# A nanobody against a Pseudomonas monteilii antitoxin

The target is an MbcA/ParS/Xre antitoxin family protein from Pseudomonas monteilii, and the sequence used may represent one domain of it.

Target sequence: MRSEDLGLPLEAGEAIRLALSLFGGNELATKNWLNTPAIALSGIKPVELLVSDAGRQQVVELIWKLENGVSI

Its binding site combined helical residues (L22, F23, W33, Q58, E61, L62, K65 and L66) with the loop from T36 to G43 and the tail from G69 to I72. The binder was a 125-residue nanobody, whose variable loops are called CDR1, CDR2 and CDR3.

Starting nanobody: QVQLVESGGGSVQAGGSLRLSCVASGDISGILVMGWFRQAPGKEREGVAALNTVLLRTYYADSVKGRFTVSLDNAKNTVYLQMNSLKPEDTALYYCAAGDSPGNEDTWAKGFDYWGQGTQVTVSA

Predicted starting complex, target first:
């Protein structure tokens, strides 16, 4: 799953890889989450945040919090 | 501030069904868990059901497994509790809750920081 296949800048690539890892390598679940408004992101879709440096940092911080705060 | 507003409570006979709704509003960024708690008169508040708002993993108290279903509508910032096969012992004040510390099978009922006002569910024999 590449940033250009989602219509995102190259800089989104790391966040996309982290999201894929969060979902255990499930590309369909990952893509679905990226395109769904998220309560944890104030109701914004992750793909809408991944177009900027600030939004990318929000998504990365969220993933890091989930991976470090929860045994899922 | 996060506001949680419950609705859908009421009175039903045993065996009946109810669906509770909880709308989250305000500064909802960082909410990673939402769920339902209940408190019957003279008892401690107990966890009923919860879900991880990102991974959508769900957790249930043993007493409600197979009868209750928690779900999330992300577009509406709304969590639901579908309650089927209701029993008189389900009678309680039901609270919506939210937090930033999702748990696992052993800890899912901990780490909730925000609470609604509650909605009454009464199940008559």
């Amino acid at each position: 799953m590449r940033s250009e296949d989602l219509g995102l800048p190259l800089e989104a690539g790391e966040a996309i890889r982290l999201a894929l890892s969060l979902f255990g390598g499930n590309e369909l679940a990952t893509k679905n989450w990226l395109n769904t408004p998220a309560i944890a992101l104030s109701g914004i879709k992750p793909v809408e945040l991944l177009v900027s440096d600030a939004g990318r940092q929000q998504v990365v911080e969220l993933i890091w919090k989930l991976e470090n705060g929860v045994s899922i | 501030q996060v506001q949680l507003v419950e609705s859908g409570g009421g009175s039903v006979q045993a065996g009946g069904s109810l669906r509770l709704s909880c709308v989250a509003s305000g500064d909802i960024s960082g909410i990673l868990v939402m769920g339902w708690f209940r408190q019957a008169p003279g008892k401690e508040r107990e966890g009923v059901a919860a879900l991880n708002t990102v991974l959508l993993r769900t957790y249930y108290a043993d007493s409600v497994k197979g009868r209750f279903t928690v779900s999330l509508d992300n577009a509406k910032n709304t969590v639901y509790l579908q309650m089927n096969s209701l029993k008189p012992e389900d009678t309680a004040l039901y609270y919506c809750a939210a937090g930033d510390s999702p748990g696992n099978e052993d800890t899912w009922a901990k780490g909730f920081d925000y609470w609604g006002q509650g909605t009454q569910v009464t199940v008559s024999a």

None of these nanobodies was made or assayed, so all structures and outcomes are computed. Numbering is sequential along each chain, without an antibody numbering scheme. Each variant was built on the running best, initially the starting nanobody, and compared with it. Mutations always refer to the binder, and target residues are identified as such.

## CDR1 and CDR2 at the hydrophobic surface

The first variant carried L55->F in CDR2, where leucine had rested against target L22 and F23. The mutation was predicted to impair binding severely, and the model could not place the nanobody reliably. Phenylalanine is also hydrophobic, so its larger, rigid ring may simply have been the wrong shape.

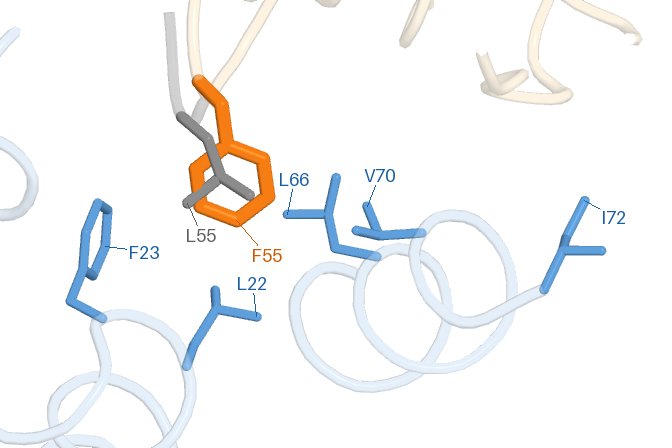
L55->F near target L22, F23 and L66, with the old side chain in gray, the new one in orange and target residues in blue. Dashes in these pictures mark polar contacts in a single prediction; only those that persist from model to model count as bonds in the text.

In CDR1, L32->F replaced a leucine lying against target L62, K65 and L66. This variant was far less likely to bind, by the model, and its position on the target was uncertain. The helix surface probably left too little room for a ring.

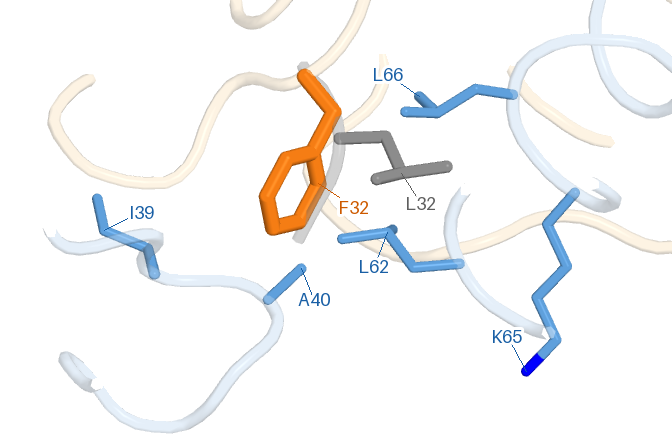
L32->F beside target L62, K65 and L66.

The mutations I28->K, S29->N, I31->P and L32->S rewrote much of CDR1. Both isoleucines had touched target I39, with I28 also reaching target S42; S29 had grazed the same loop, and L32 had met the helix. The modelled interaction became much weaker, with no dependable binding geometry. Lost hydrophobic surface or a backbone constrained by proline could have been responsible.

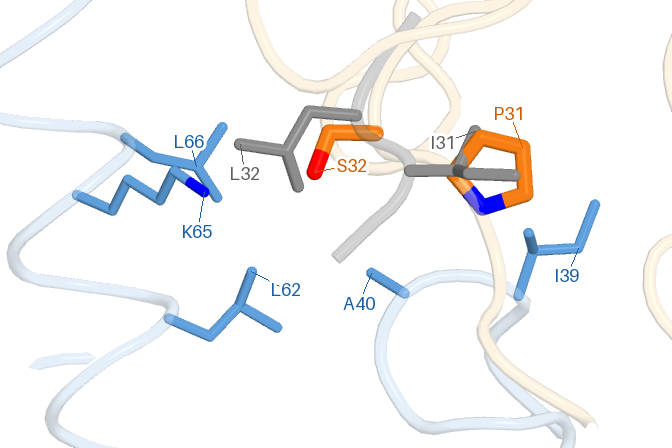
L32->S and I31->P overlaid on the earlier design's pose, near target I39, L62 and L66.

Next, L55->Y changed the leucine against target L22 and F23, while G103->Q changed a CDR3 glycine without lasting target contact. The pair was predicted to destabilize the complex greatly, and no credible arrangement emerged. This fitted a poor tolerance for rings at binder position 55, although the glutamine may have contributed.

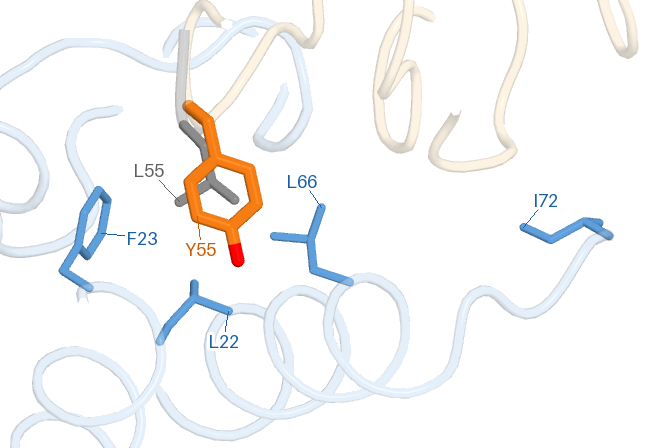
L55->Y beside target L22 and F23.

Another variant combined L32->F, L55->H, D100->T and G103->S. The leucines had covered their respective hydrophobic patches, D100 had formed a salt bridge with target K65, and G103 had no stable partner. Predicted binding fell sharply, and the model settled on no clear placement. Since L32->F had been damaging alone, little could be learned about the other mutations.

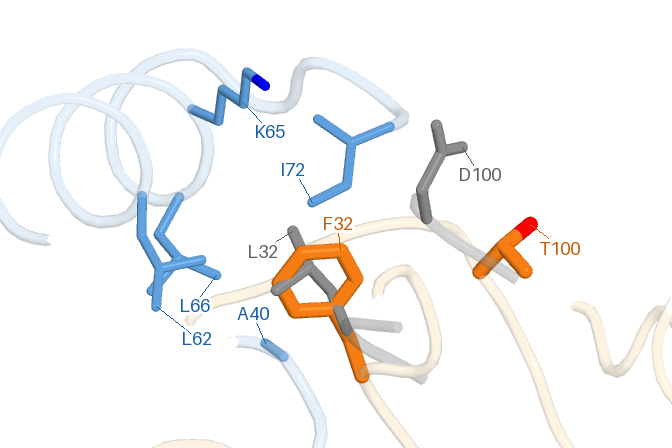
L32->F and D100->T near target L62, K65 and L66.

The mutation I31->Q altered a contact with target I39, and the accompanying R57->M changed a CDR2 arginine that made no consistent contact. By the model, binding became much less likely, and the nanobody's orientation was unresolved. A polar amide may have suited the neighborhood of target I39 poorly, but the two effects could not be separated.

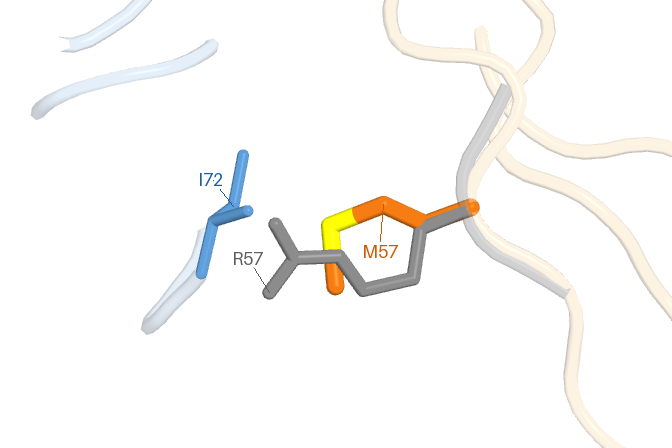
R57->M superimposed on the earlier design's pose, with target I72.

## CDR1 along the target loop

The single mutation I28->T replaced the isoleucine touching target I39 and S42. It was predicted to improve binding, and the variant became the running best. Threonine still lay against target I39 and now also hydrogen-bonded to its backbone. Binder D27 and the backbone of S29 gained hydrogen bonds to target S42, and framework N74 gained one to the backbone of target I39.

Meanwhile, target K65 lost its contact with binder L32 and its salt bridge with D100. Threonine offers both a methyl group and a hydroxyl, which probably suited a loop presenting a hydrophobic side chain beside accessible backbone.

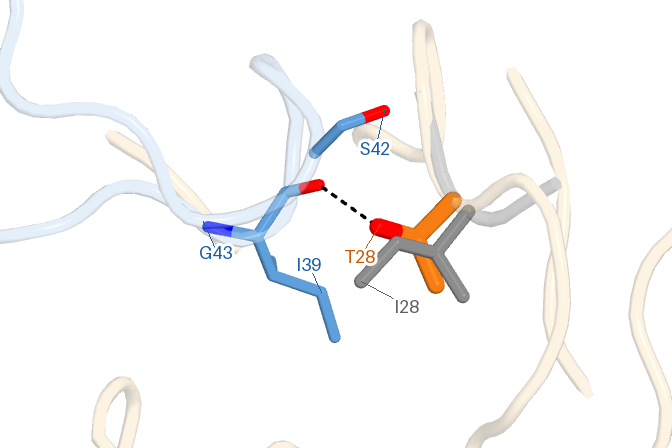
I28->T beside target I39, S42 and G43.

On this background, I31->V shortened a residue that now only brushed target I39 and A40, and L32->T replaced the leucine against target L62 and L66. The modelled interaction grew stronger, and both mutations were carried forward. V31 remained a marginal contact, T32 kept only target L66, and the bond from binder S29 to target S42 disappeared. The contacts did not explain the gain, though smaller side chains may have let CDR1 sit more comfortably.

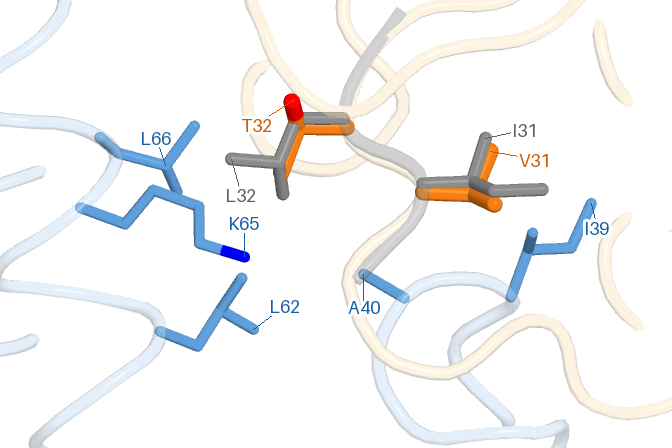
L32->T and I31->V near target I39, A40, L62 and L66.

The following variant paired G30->L with V31->T. The glycine had made a backbone-to-backbone hydrogen bond with target A40, and the valine had skimmed target I39 and A40. The complex was predicted to be strongly destabilized. Yet L30 kept the backbone bond and reached target L62 and K65, T31 made the same light contacts as valine, and the D100 salt bridge returned. These contacts did not account for the loss. The loop may have needed glycine's conformational freedom, or a nonpolar residue at position 31.

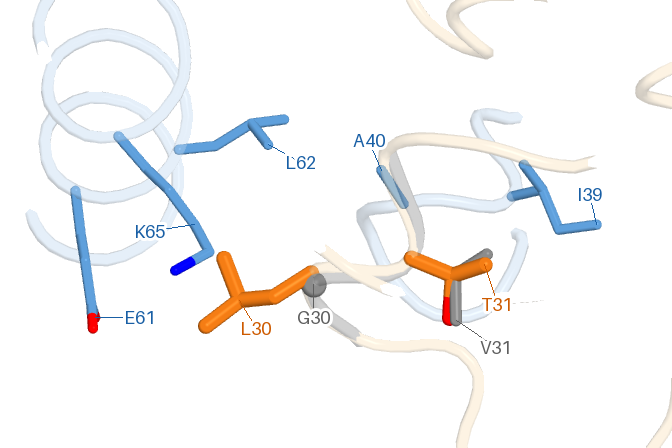
G30->L and V31->T near target I39, A40, L62 and K65.

## Around the target tail and the ends of CDR1

In CDR2, Y59->L replaced a tyrosine with no persistent target contact. This variant was more likely to bind, by the model, and became the running best. The leucine made no regular contact either, but binder R57 now leaned against target I72. The benefit was probably indirect, with removal of the ring letting the arginine approach the tail.

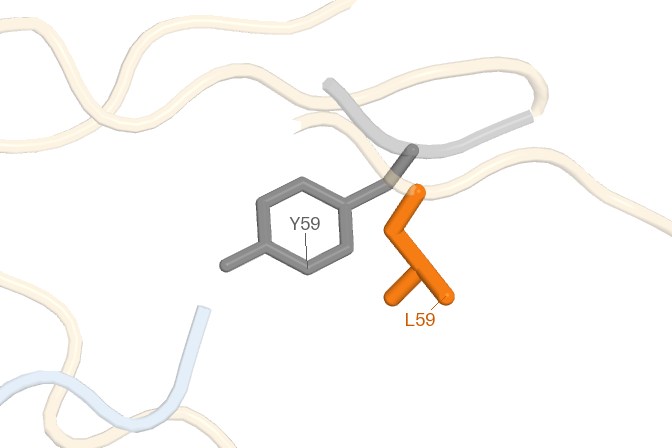
Y59->L, with no target residue near enough to be drawn.

The CDR3 mutation S101->P also changed a residue without a steady partner. Predicted binding was essentially unchanged, and the proline was not retained. It grazed target G69 and V70, while binder T32, V33 and M34 gained contacts with target V70, I72 and I39, respectively. Framework N77 lost its contact with target I39. The rearrangement apparently brought no net advantage.

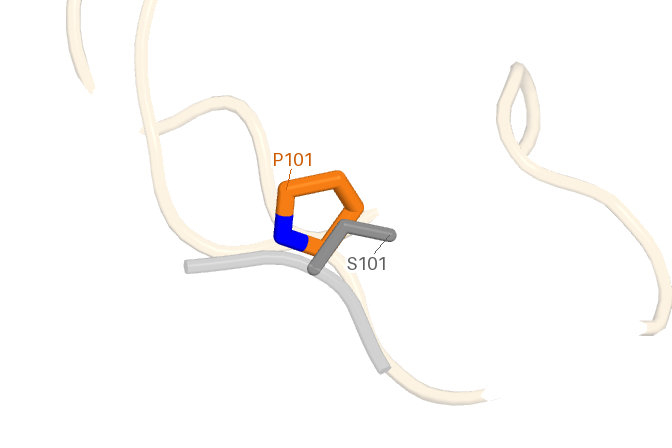
S101->P, with no target residue within drawing range.

A further variant restored the original CDR1 through T28->I, V31->I and T32->L, and added S101->A. T28 had hydrogen-bonded to target I39, V31 had brushed the loop, T32 had touched target L66, and S101 had remained clear. The modelled interaction weakened greatly. Both isoleucines met target I39, L32 reached target L66 and V70, and A101 found no partner, but the hydrogen bonds from binder positions 27, 28 and 74 vanished. Extra hydrophobic contact apparently could not replace that polar network.

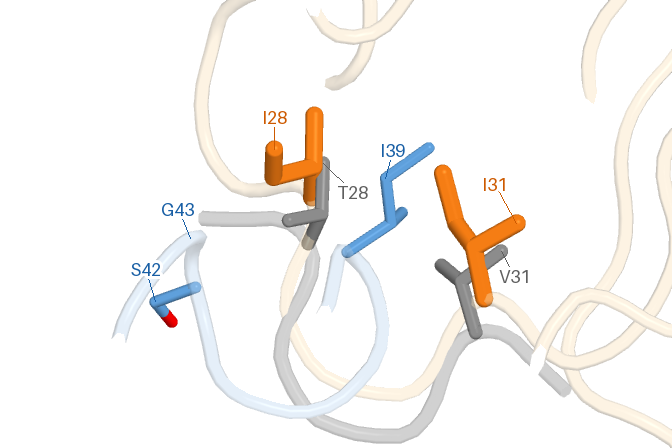
T28->I and V31->I beside target I39, S42 and G43.

At the start of CDR1, G26->S changed a glycine in glancing contact with target S42. The complex was predicted to be about as stable as before, so the running best stood. Serine made no lasting contact, suggesting that this position lay at the margin of the site.

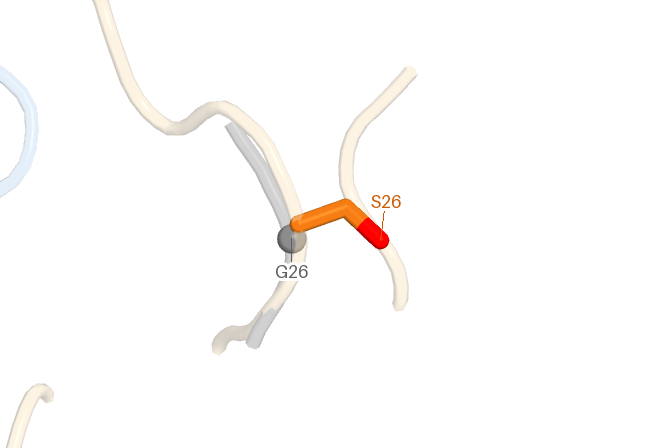
G26->S, with no target residue close enough to show.

## CDR3 and CDR1 across the site

The mutations G103->A and D106->G were introduced together. The backbone of G103 had by now formed a hydrogen bond with target S71, whereas D106 had no consistent contact. The likelihood of binding hardly moved in the model, and neither was kept. A103 only skimmed target G69, V70 and S71, and G106 found no partner. The lost bond seemed dispensable, unless the second mutation compensated for it.

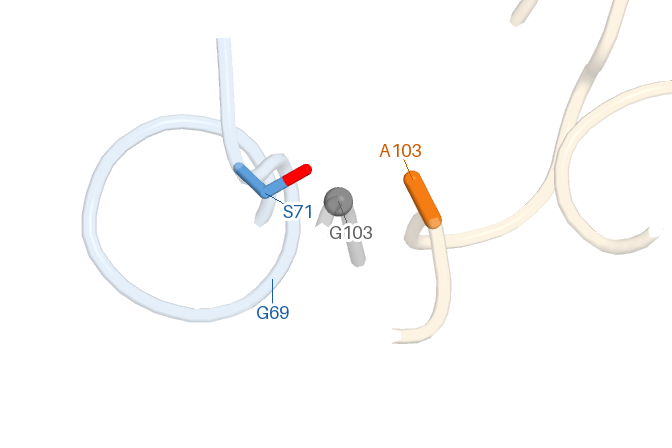
G103->A near target G69 and S71.

Another variant combined S29->Y, D100->Q, D106->G and A109->P. S29 had lightly touched target I39 through S42 and Q58, D100 had grazed target K65, and the other two had no regular contacts. The set was predicted to stabilize the complex, and this variant became the running best.

Y29 lay against target L41 and Q58, with hydrogen bonds from its backbone to target S42 and to the backbone of target Q58. The backbones of Q100 and G106 bonded to target K65 and S71, respectively. P109 made no steady contact, and binder D27 lost its bond to target S42. Tyrosine plausibly helped by spanning the gap between loop and helix, but no mutation could be credited individually.

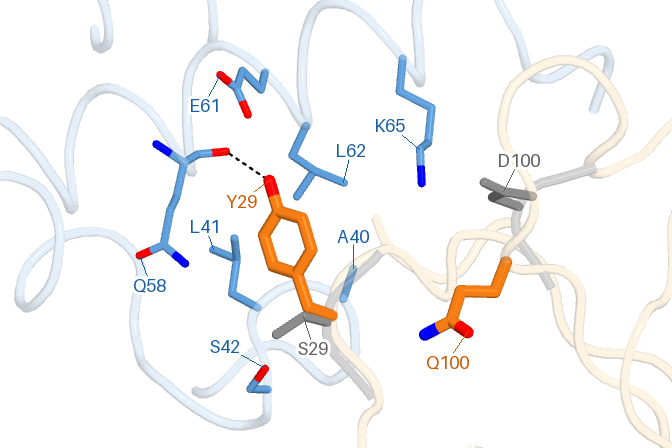
S29->Y and D100->Q near target L41, S42, Q58 and K65.

The next variant carried G30->F, T32->N, L55->K and G103->Y. The backbone of G30 had bonded to target A40 and K65, T32 had touched target L66 and V70, L55 had covered target L22 and F23, and G103 now lacked a partner. Binding was predicted to be badly impaired, with no trustworthy placement. Crowding at position 30 and polar groups against hydrophobic surfaces were both plausible causes.

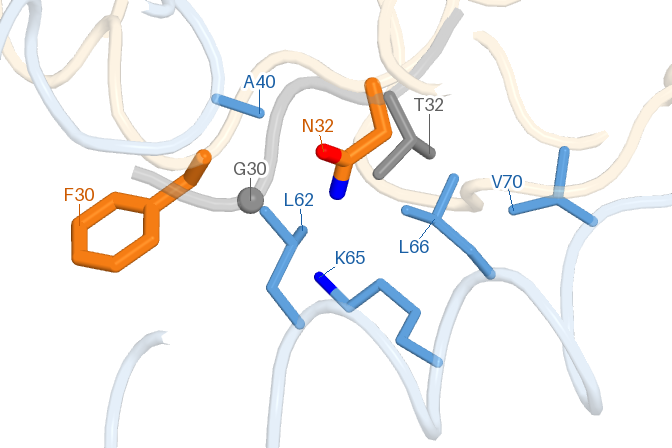
G30->F and T32->N overlaid on the earlier design's pose, near target A40, K65, L66 and V70.

## Facing target I39 and I72

The reversal T28->I was then made alone, replacing the threonine that touched target I39 and bonded to its backbone. The modelled interaction became far weaker. Isoleucine contacted target I39 and S42 but could not supply the hydrogen bond, and binder G106 also lost its bond to target S71. Together with the earlier forward mutation, this strongly suggested that the hydroxyl mattered.

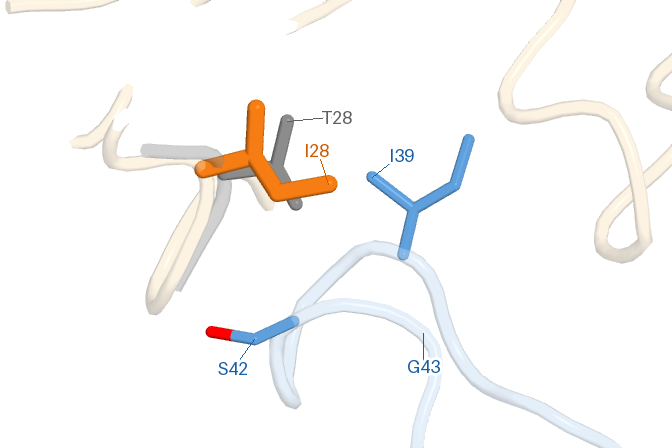
T28->I next to target I39, S42 and G43.

The mutations T28->V, V33->K, T53->N and R57->F came as a group. T28 and T53 had both touched target I39, the former with its hydrogen bond; V33 had brushed target V70 and I72; and R57 had rested on target I72. The variant was much less likely to bind, by the model, which found no convincing arrangement. Valine resembles threonine without its hydroxyl, so the result fitted the pattern at position 28, although the other mutations could also have been harmful.

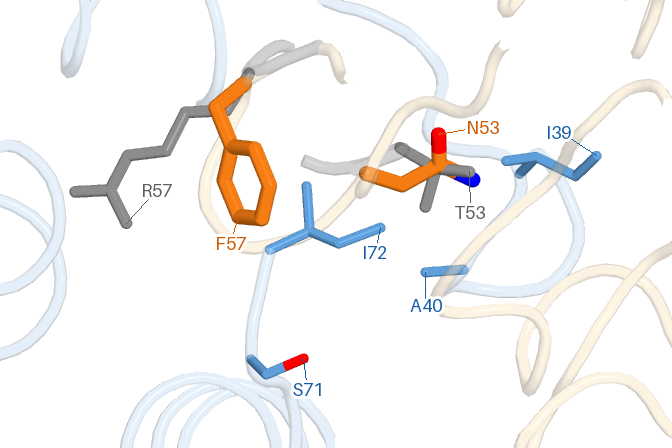
R57->F and T53->N superimposed on the earlier design's pose, near target I39 and I72.

In CDR2, N52->Y replaced an asparagine that lay against target I72 and hydrogen-bonded to its backbone. A large destabilization of the complex was predicted. Tyrosine made no sustained contact, binder R57 lost target I72, and G106 lost its bond to target S71. The compact amide had probably held the tail where these other residues could reach it.

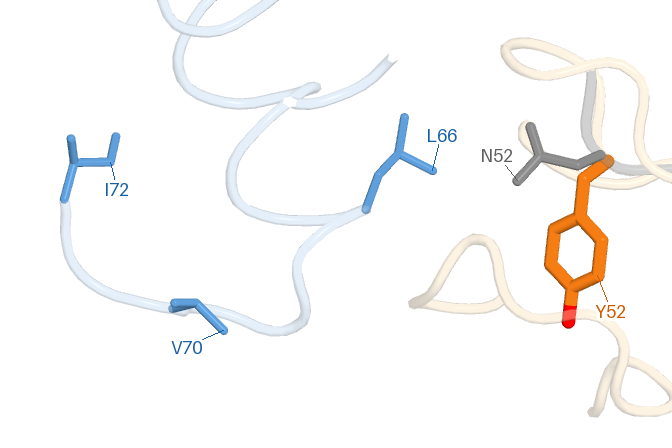
N52->Y near target L66, V70 and I72.

## The resulting interface

The best design overall carried I28->T, S29->Y, I31->V, L32->T, Y59->L, D100->Q, D106->G and A109->P. It was predicted to bind far better than the starting nanobody, and its interface was modelled with confidence.

Final nanobody: QVQLVESGGGSVQAGGSLRLSCVASGDTYGVTVMGWFRQAPGKEREGVAALNTVLLRTLYADSVKGRFTVSLDNAKNTVYLQMNSLKPEDTALYYCAAGQSPGNEGTWPKGFDYWGQGTQVTVSA

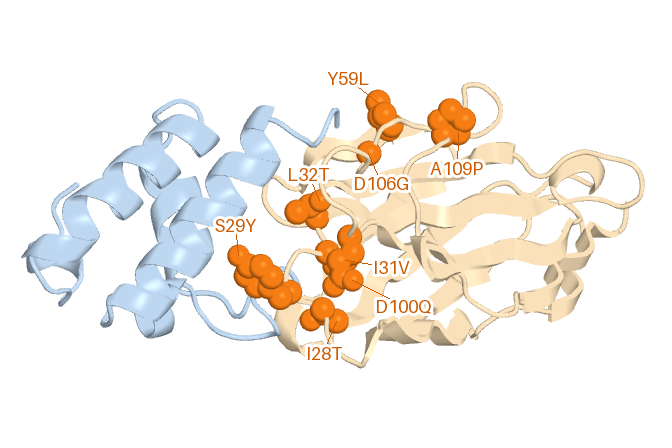
The whole final complex, with the target in pale blue, the binder in pale orange and side chains that differ from the start as orange spheres.

The predictions favored a binder that paired close hydrophobic contact with hydrogen bonds to the target's backbone. At target I39, the clearest preference was for threonine at binder position 28, supported by T53 and framework N74 and N77. Binder G30 bonded to target A40 and K65, and Y29 spanned target L41 and Q58, although the evidence for both came from combined mutations.

On the hydrophobic surface, the model favored aliphatic side chains: binder L55 against target L22 and F23, and V54, which was never varied, against target F23, W33 and L66. Compact V31 and T32 were favored as a pair. At target I72, the preference was for the small amide of binder N52, with R57 and L59 also touching it in the final design. CDR3 contributed backbone bonds to target K65 and S71, and a salt bridge to that lysine was not required.

The predictions argued against aromatic rings at binder positions 32, 52 and 55, against losing the hydroxyl at 28 and, less certainly, against replacing the glycine at 30 with a bulky residue. They favored side chains of the right size and polarity over those that merely added contact.